The target is an ABM domain-containing protein from Dermatophilaceae.

Target sequence: MTSFYAEFTAAAGREDDCARLVADYTQATRAEEGCVVFEPYVERDRPRRYFIYEVYEDDQAFADHVASPHGVQFNEQLGDVIEEDASRLKFLDRPPLND

Starting nanobody binder, numbered sequentially along the chain: EVQLQASGGGLVQAGGSLRLSCAASGRISEDGAMAWFRQAPGKEREFVTAILLGPNIKSYTDSVKGRFTISRDNAKNTVYLEMNSLKPEDTAVYYCATLEDFRGANFLDPDDYDYWGQGTQVTVSS

A model of the two together, with the target as the first chain:
Amino acid sequence: MTSFYAEFTAAAGREDDCARLVADYTQATRAEEGCVVFEPYVERDRPRRYFIYEVYEDDQAFADHVASPHGVQFNEQLGDVIEEDASRLKFLDRPPLND
Amino acid sequence: EVQLQASGGGLVQAGGSLRLSCAASGRISEDGAMAWFRQAPGKEREFVTAILLGPNIKSYTDSVKGRFTISRDNAKNTVYLEMNSLKPEDTAVYYCATLEDFRGANFLDPDDYDYWGQGTQVTVSS
């Protein structure tokens, strides 16, 4: 499984635009056969700060997601409504758990 | 600006192996991708494989899965394509390419790539 989180901050005055993009993206991404988890959140004390937890079946499923029309469109449009240049992706591994 | 030099092509018999190299002359962003495309005579350039550099995530077209392996040598800014169990239908000019940011691009689409190498010929005889 390929796991990561995405972070970005909606620009002041663009909160509604950012929320709309994330809502549309969530719907399209959850419809992908290879999407296991797609869960957007905002920080309670910083509601313009997004955190999206994502899991795809494998690296190929993630690659297909990135190259999808909705993936390309989202990333192009997101840059216009956030403080950062693009979402920041942080890829995750399961830690060794000593059952 | 990045310049790419592809090498390692040649003539091999079916079932044989080759290793292609793509050396980059400049820094490639960890947000980017490096890919191999191929073009057989009379056909369109087609996606073979890519590596998404930061996460080290690899994607393969179905016809090469299990036979081809992409890898990267960060110390040398070089990407390799290990080609095993070669078939006559793998005969093509192989091109390496880079794109700066995979997050806003379709890395399967050759039109989304920013820089291209000159290509190296692979010929697989029966």
């Amino acid at each position: 499984m390929t796991s990561f989180y995405a972070e970005f901050t909606a620009a002041a005055g663009r909160e509604d635009d950012c929320a709309r993009l994330v809502a549309d993206y969530t719907q399209a991404t959850r419809a992908e056969e290879g999407c296991v988890v797609f869960e957007p959140y905002v920080e309670r004390d910083r509601p313009r700060r997004y955190f999206i937890y994502e899991v795809y079946e494998d690296d190929q499923a993630f690659a297909d997601h990135v190259a999808s029309p909705h993936g390309v469109q989202f990333n192009e449009q997101l840059g216009d409504v956030i403080e950062e240049d693009a979402s920041r992706l942080k890829f995750l591994d399961r830690p060794p758990l000593n059952d | 600006e990045v310049q790419l030099q592809a090498s390692g092509g040649g003539l091999v018999q079916a079932g044989g192996s080759l290793r292609l190299s793509c050396a980059a002359s400049g820094r490639i962003s960890e947000d980017g991708a490096m890919a191999w495309f191929r073009q057989a005579p009379g056909k369109e350039r087609e996606f073979v494989t890519a590596i998404l550099l930061g996460p080290n995530i690899k994607s393969y077209t179905d016809s090469v899965k299990g036979r081809f392996t992409i890898s990267r040598d960060n110390a040398k800014n070089t990407v390799y394509l290990e080609m095993n169990s070669l078939k006559p239908e793998d005969t093509a000019v192989y091109y390496c390419a880079t794109l700066e940011d995979f997050r806003g691009a379709n890395f399967l689409d050759p039109d989304d790539y920013d820089y291209w190498g000159q290509g190296t010929q692979v010929t697989v005889s029966s």

All structures and binding effects described here are computed, and would need to be confirmed by experiment.

The first step mutates the binder with Pro55→Asp in CDR2 and Gly104→Phe in CDR3, and the variant is predicted to bind more weakly than the starting design, which remains the reference. Pro55 originally rests against target Phe91, while Gly104 only grazes target Asn75 and Glu76. The variant cannot be placed reliably on the target. A charge beside an aromatic ring may be costly, but the two mutations cannot be judged separately.

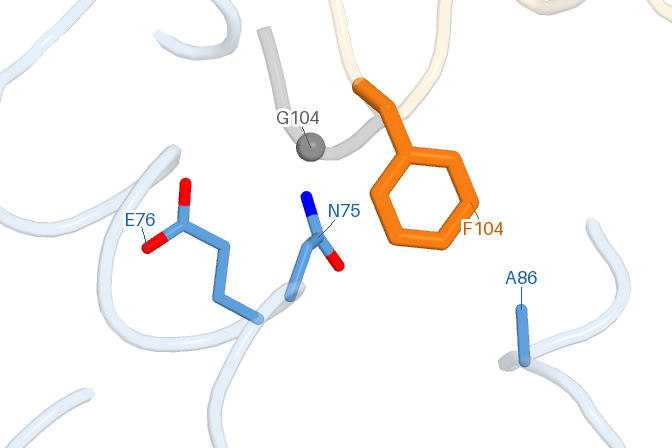
Gly104→Phe near target Asn75, Glu76 and Ala86, with the old residue gray, the new one orange and the target's residues blue. Throughout, dashed lines are the polar contacts of just the one model drawn; some don't hold up in repeat predictions, and the text doesn't count them.

Leu108→Arg, in CDR3, is computed to be strongly favorable and becomes the reference. Leucine contacts target Ala67; arginine keeps that contact and also lies against target Asp64, forming a salt bridge. Its long chain and positive tip suit a helix with neighboring nonpolar and acidic groups, which probably outweighs the loss of a backbone hydrogen bond from binder Tyr60 to target Gln60.

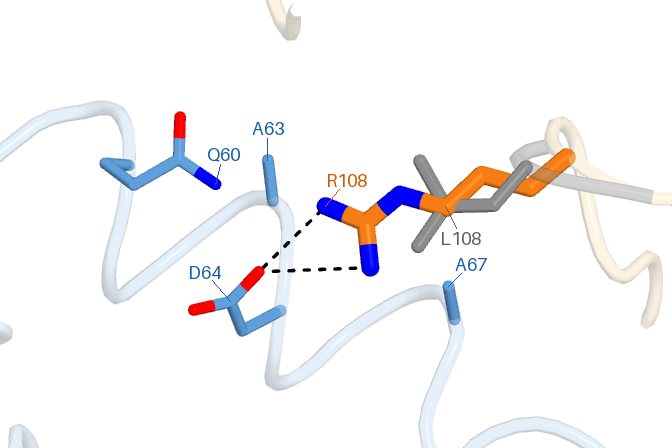
Leu108→Arg beside target Gln60, Ala63, Asp64 and Ala67.

Combining Leu52→Phe in CDR2 with Phe107→Tyr in CDR3 gives a much better predicted binder, and both are carried forward. Phe52 retains leucine's contact with target Phe62 and extends to Ala63. Tyr107 stays on target Ala63 and Ala67 but leaves Val66. Elsewhere, binder Ser59 gains a hydrogen bond to target Gln60, and binder Phe102 reaches target Leu89. Fuller coverage of this nonpolar surface may explain the pair's gain.

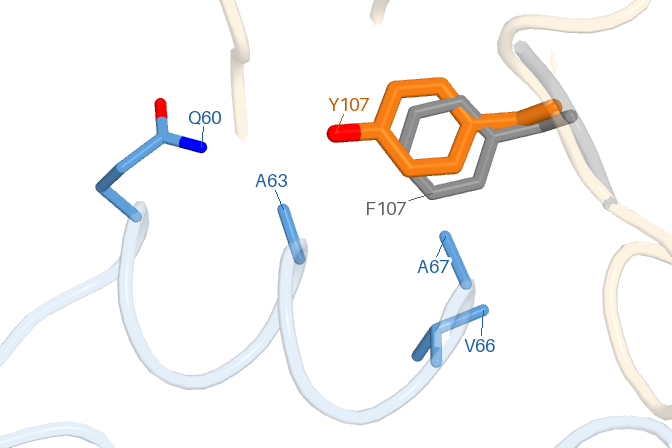
Phe107→Tyr beside target Gln60, Ala63, Val66 and Ala67.

With Ile57→Asn in CDR2 and Phe102→Tyr in CDR3, the design is predicted to bind more weakly, and neither is kept. Asn57 still meets target Asp59 and Phe62 and adds a hydrogen bond to Thr2, but lacks isoleucine's contact with Phe91. Tyr102 holds target Phe62 and Val66 while losing Leu89. New polar contacts apparently fail to repay the lost packing against these strand residues.

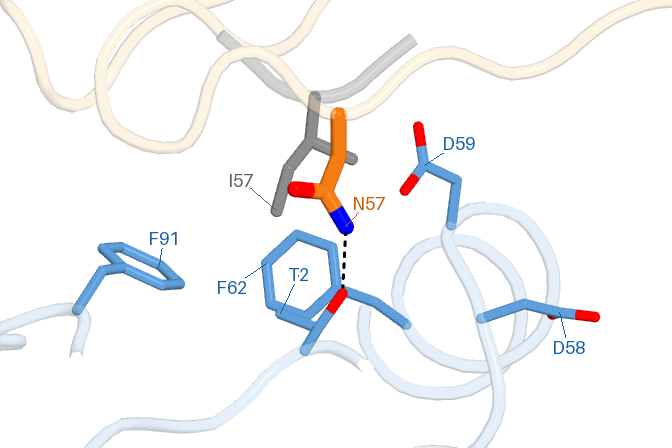
Ile57→Asn among target Thr2, Asp58, Asp59, Phe62 and Phe91.

Gly104→Pro is computed to be unfavorable, so the reference stands. Glycine lightly touches target Val72, Asn75 and Glu76, whereas proline brushes only Asn75. Other CDR3 contacts form, but binder Phe102 leaves target Val66 and binder Arg103 leaves target Asn75. Proline's restricted backbone may reshape the loop while adding little packing of its own.

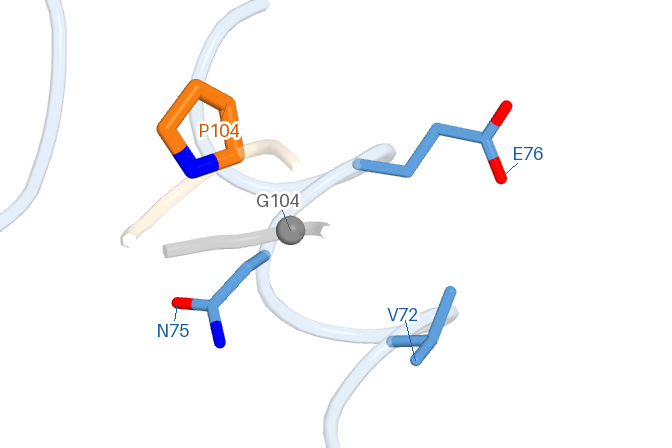
Gly104→Pro near target Val72, Asn75 and Glu76.

The next step joins Ile57→Leu and Ser59→Lys in CDR2 with Gly104→Asp and Tyr107→Thr in CDR3. The result is a much poorer predicted binder and is discarded. The mutations remove the serine hydroxyl that bonds to target Gln60, reshape the side chain on target Phe62 and Phe91, and shrink the one on target Ala63 and Ala67. No dependable complex emerges, so the cause is unresolved.

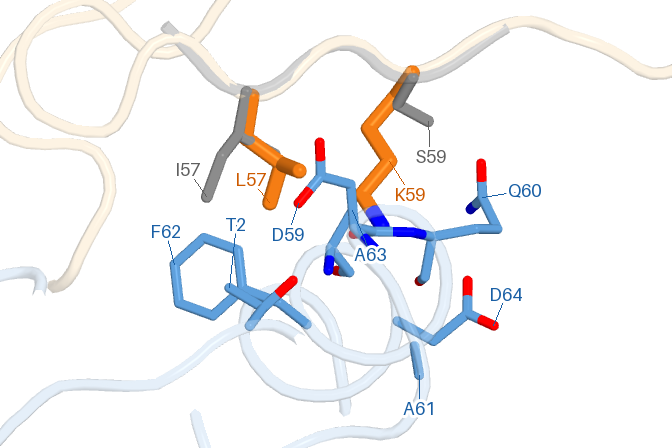
Ile57→Leu and Ser59→Lys laid onto the reference pose, near target Thr2 and Asp59 through Asp64.

Together, Phe52→Gly in CDR2 and Arg103→Lys, Asn106→Trp and Tyr107→Asp in CDR3 are computed to be strongly unfavorable and are dropped. The binder shifts, and its positions 52 and 107 lose steady contact with the target. Arg103 had lain against target Asn75 and Leu89 and hydrogen-bonded to the Ser87 backbone; lysine meets Ala86 instead. Trp106 merely skims target Val66. New salt bridges, from binder Asp31 and Asp101 to target Lys90 and Arg88 respectively, seem a poor substitute for the original fit.

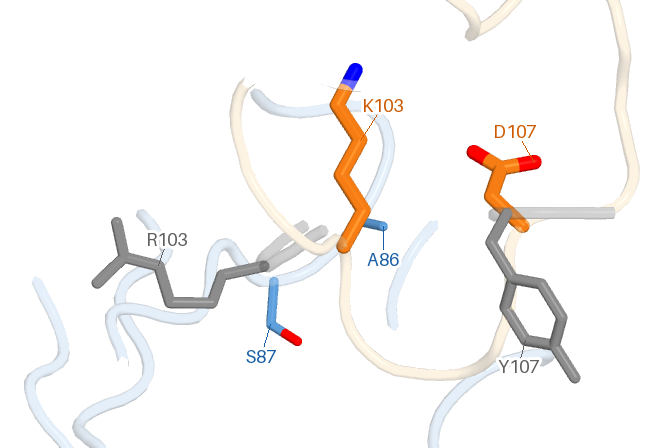
Arg103→Lys and Tyr107→Asp with target Ala86 and Ser87, the old binder laid onto the new pose.

A variant carrying Pro55→Met and Ser59→Thr in CDR2, with Ala105→Leu and Tyr107→Leu in CDR3, is predicted to bind far more weakly and is set aside. In the reference, Pro55 sits on target Phe91 and Ala105 just reaches target Val66 and Val72. Larger side chains might crowd these sites, but the variant's placement is too uncertain to tell.

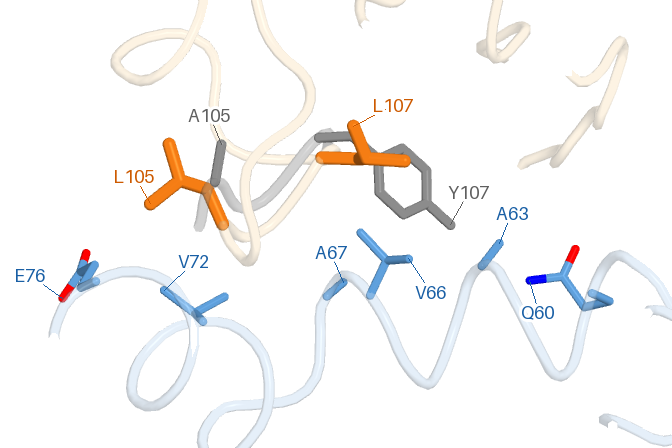
Ala105→Leu and Tyr107→Leu laid onto the reference pose, near target Gln60, Ala63, Val66, Ala67, Val72 and Glu76.

Pairing Ile57→Thr with Gly104→Lys yields a much poorer predicted binder, leaving the reference in place. The smaller, more polar Thr57 keeps target Asp59 and Phe62 but loses Phe91, as asparagine did. Lys104 reaches target Asp85 and Ala86 and forms a salt bridge with the former, while binder Phe102 and Arg103 lose target Val66 and Asn75, respectively. The lost packing appears to matter more than the added charge pair.

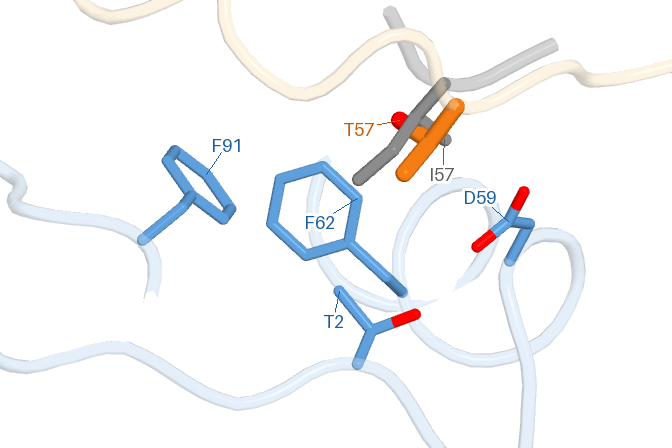
Ile57→Thr among target Thr2, Asp59, Phe62 and Phe91.

On its own, Phe102→Asp is computed to be unfavorable and is not retained. The phenyl ring covers target Phe62, Val66 and Leu89, whereas aspartate makes no lasting contact. Binder Phe52 also comes away from target Phe62 and Ala63. A short, charged side chain is probably ill suited to this hydrophobic patch, where it would shed water without finding a partner.

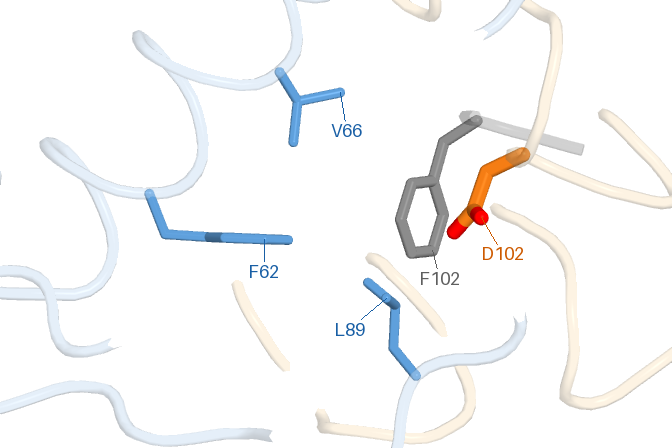
Phe102→Asp near target Phe62, Val66 and Leu89.

With the CDR3 mutations Asp101→Ser and Tyr107→Lys, the nanobody is predicted to bind much more weakly, and the reference is unchanged. Asp101 has only marginal contact with target Ala86, while Tyr107 lies over target Ala63 and Ala67. The variant has no trustworthy bound arrangement, so contacts cannot explain the decline.

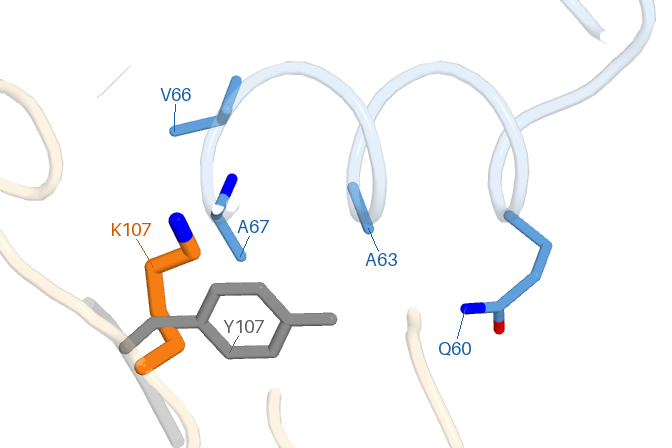
Tyr107→Lys beside target Gln60, Ala63, Val66 and Ala67.

Tyr107→Asp alone is computed to be roughly neutral, and the reference keeps tyrosine. Packing against target Ala63 and Ala67 fades to a light touch, and binder Ser59 loses its hydrogen bond. However, binder Tyr60 and Lys65 now engage target Gln60, and binder Asn106 meets target Ala67. These gains may compensate, suggesting that this mutation does not by itself account for the large decline in the earlier combination containing it.

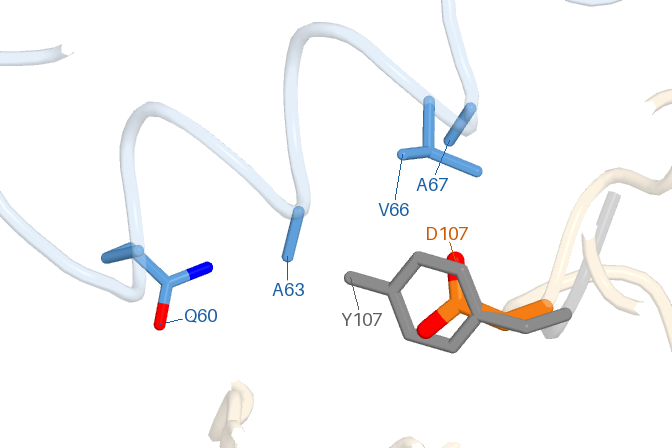
Tyr107→Asp beside target Gln60, Ala63, Val66 and Ala67.

Introducing Pro55→Trp, Ile57→Ser, Arg103→Thr and Arg108→Lys produces a far poorer predicted binder, which is discarded. No reliable pose is found. The set alters the CDR2 residues on target Phe91 and removes the arginine that bonds to target Ser87, either of which could be costly. In the current reference, Arg108 only grazes target Gln60, so its earlier salt bridge is already absent.

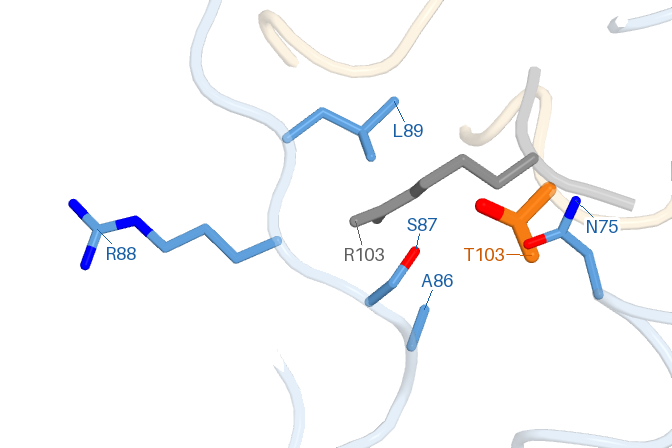
Arg103→Thr laid onto the reference pose, near target Asn75, Ala86, Ser87, Arg88 and Leu89.

A step within CDR3 introduces Glu100→Thr, Phe102→Tyr, Gly104→Phe and Asp112→Gly. This design is predicted to bind more tightly and becomes the reference. Phe104 settles against target Asn75, Glu76 and Ala86, where glycine offered little, and Tyr102 keeps target Phe62 and Val66 but loses Leu89. Hydrogen bonds form from the binder's Arg103 backbone to target Asn75 and from Tyr107 to target Gln60, and binder Asn106 gains target Ala67. Positions 100 and 112 make no steady contact before or after. The added ring at 104 is a plausible contributor, although this step does not isolate it.

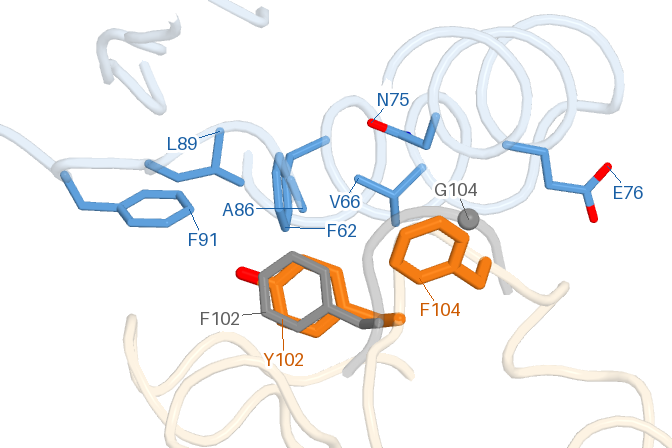
Phe102→Tyr and Gly104→Phe with target Phe62, Val66, Asn75, Glu76, Ala86, Leu89 and Phe91.

Phe52→Ile is computed to be strongly unfavorable, so phenylalanine stays. Its ring spans target Phe62, Ala63 and Val66, whereas isoleucine scarcely reaches Phe62. Binder Ile57 also loses target Phe91, and binder Tyr107 loses its bond to target Gln60. Hydrophobicity alone seems insufficient here; the site appears to favor the reach and flat face of a ring.

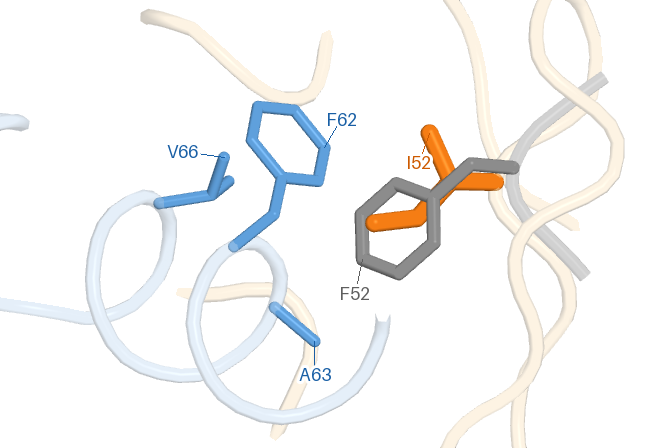
Phe52→Ile beside target Phe62, Ala63 and Val66.

Removing two hydroxyls through Tyr102→Phe and Tyr107→Phe gives a poorer predicted binder, and both tyrosines are retained. Position 102 keeps target Val66 and trades Phe62 for Leu89. Phe107 still covers target Ala63 and Ala67 but cannot hydrogen-bond to Gln60, and binder Ser59 loses its bond to the same glutamine. These polar losses offer a likely explanation, though either mutation could contribute.

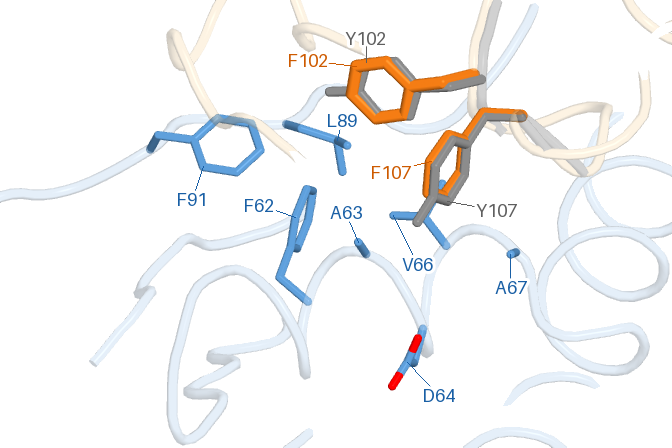
Tyr102→Phe and Tyr107→Phe with target Phe62, Ala63, Asp64, Val66, Ala67, Leu89 and Phe91.

The Asn106→Gly variant is predicted to bind far more weakly and is not adopted. Asparagine rests on target Ala67, while glycine has no stable contact. Despite gains at binder positions 107 and 108, the losses spread: binder Phe52 and Tyr102 leave target Val66, and binder Phe104 leaves target Glu76. Asn106 may help hold CDR3 in a shape that flexible glycine does not maintain.

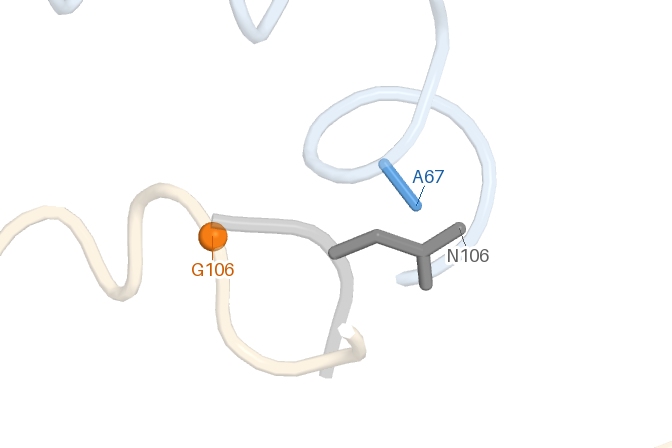
Asn106→Gly beside target Ala67.

Tyr102→Leu is computed to be unfavorable, and the reference holds. Tyrosine lies against target Phe62 and Val66, but leucine, although nonpolar, finds no consistent contact. Binder Phe52 also loses target Val66, and binder Arg103 loses its packing and backbone hydrogen bond with target Asn75. Together with the aspartate result, this suggests that an aromatic ring at 102 both fills the patch and supports its neighbors.

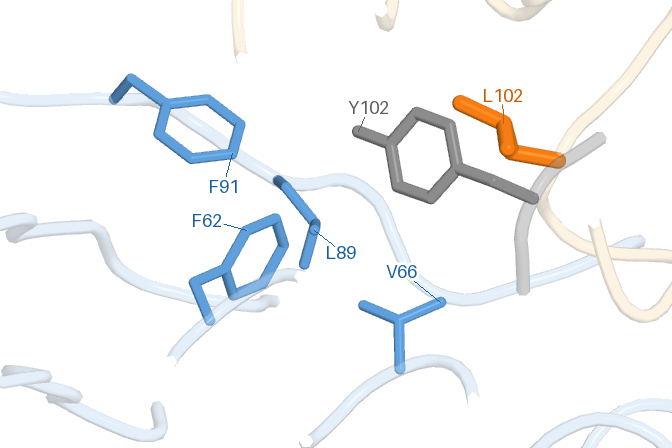
Tyr102→Leu near target Phe62, Val66, Leu89 and Phe91.

Phe104→Lys makes a poorer predicted binder and is not kept. The ring's contacts with target Asn75, Glu76 and Ala86 give way to lysine packing against Asp85. Binder Tyr102 also leaves target Phe62 and Val66, and the binder's Arg103 backbone loses its bond to target Asn75. Despite the nearby acidic residues, this site seems to prefer a broad ring to a positive charge.

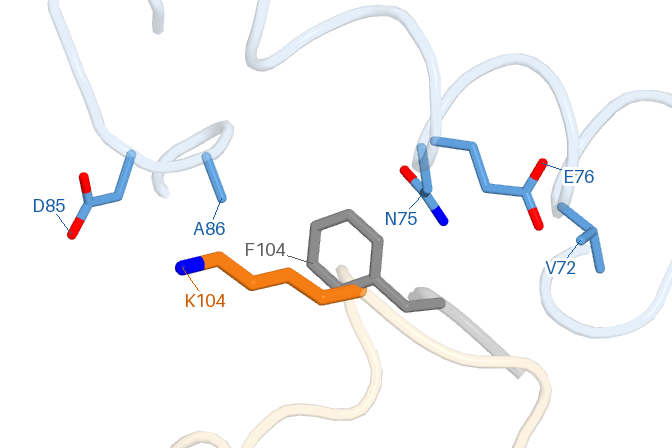
Phe104→Lys near target Val72, Asn75, Glu76, Asp85 and Ala86.

The best design overall carries Leu52→Phe, Glu100→Thr, Phe102→Tyr, Gly104→Phe, Phe107→Tyr, Leu108→Arg and Asp112→Gly. It is predicted to bind much more tightly than the starting nanobody, with a confidently modelled interface.

Final sequence: EVQLQASGGGLVQAGGSLRLSCAASGRISEDGAMAWFRQAPGKEREFVTAIFLGPNIKSYTDSVKGRFTISRDNAKNTVYLEMNSLKPEDTAVYYCATLTDYRFANYRDPDGYDYWGQGTQVTVSS

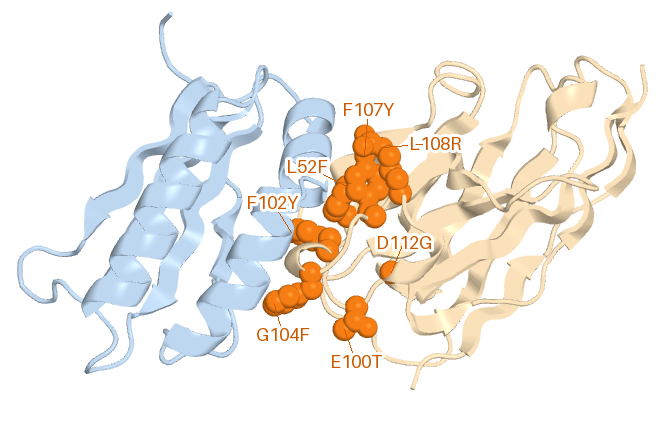
The final complex, with the target pale blue, the binder pale orange and side chains that differ from the start as orange spheres.

Against this target, the predictions favor aromatic side chains at binder positions 52 and 102, covering the helical surface around target Phe62 and Val66, with binder Pro55 and Ile57 extending the nonpolar contact to target Phe91. They favor keeping binder Arg103 against target Asn75, Ser87 and Leu89, a phenylalanine at 104 over target Asn75, Glu76 and Ala86, and binder Asn106 on target Ala67. The hydroxyls of binder Ser59 and Tyr107 suit target Gln60, although position 107 tolerates aspartate in one background. Arginine is favored over leucine at 108, even though its salt bridge does not persist in the final interface.

The predictions disfavor aliphatic replacements for the rings at binder positions 52 and 102, aspartate at 102, proline or lysine at 104, and glycine at 106. Small polar residues at 57 also fare poorly, though they are tested only in combinations. New salt bridges and hydrogen bonds do not appear to make up for disrupted hydrophobic packing at the center of the interface.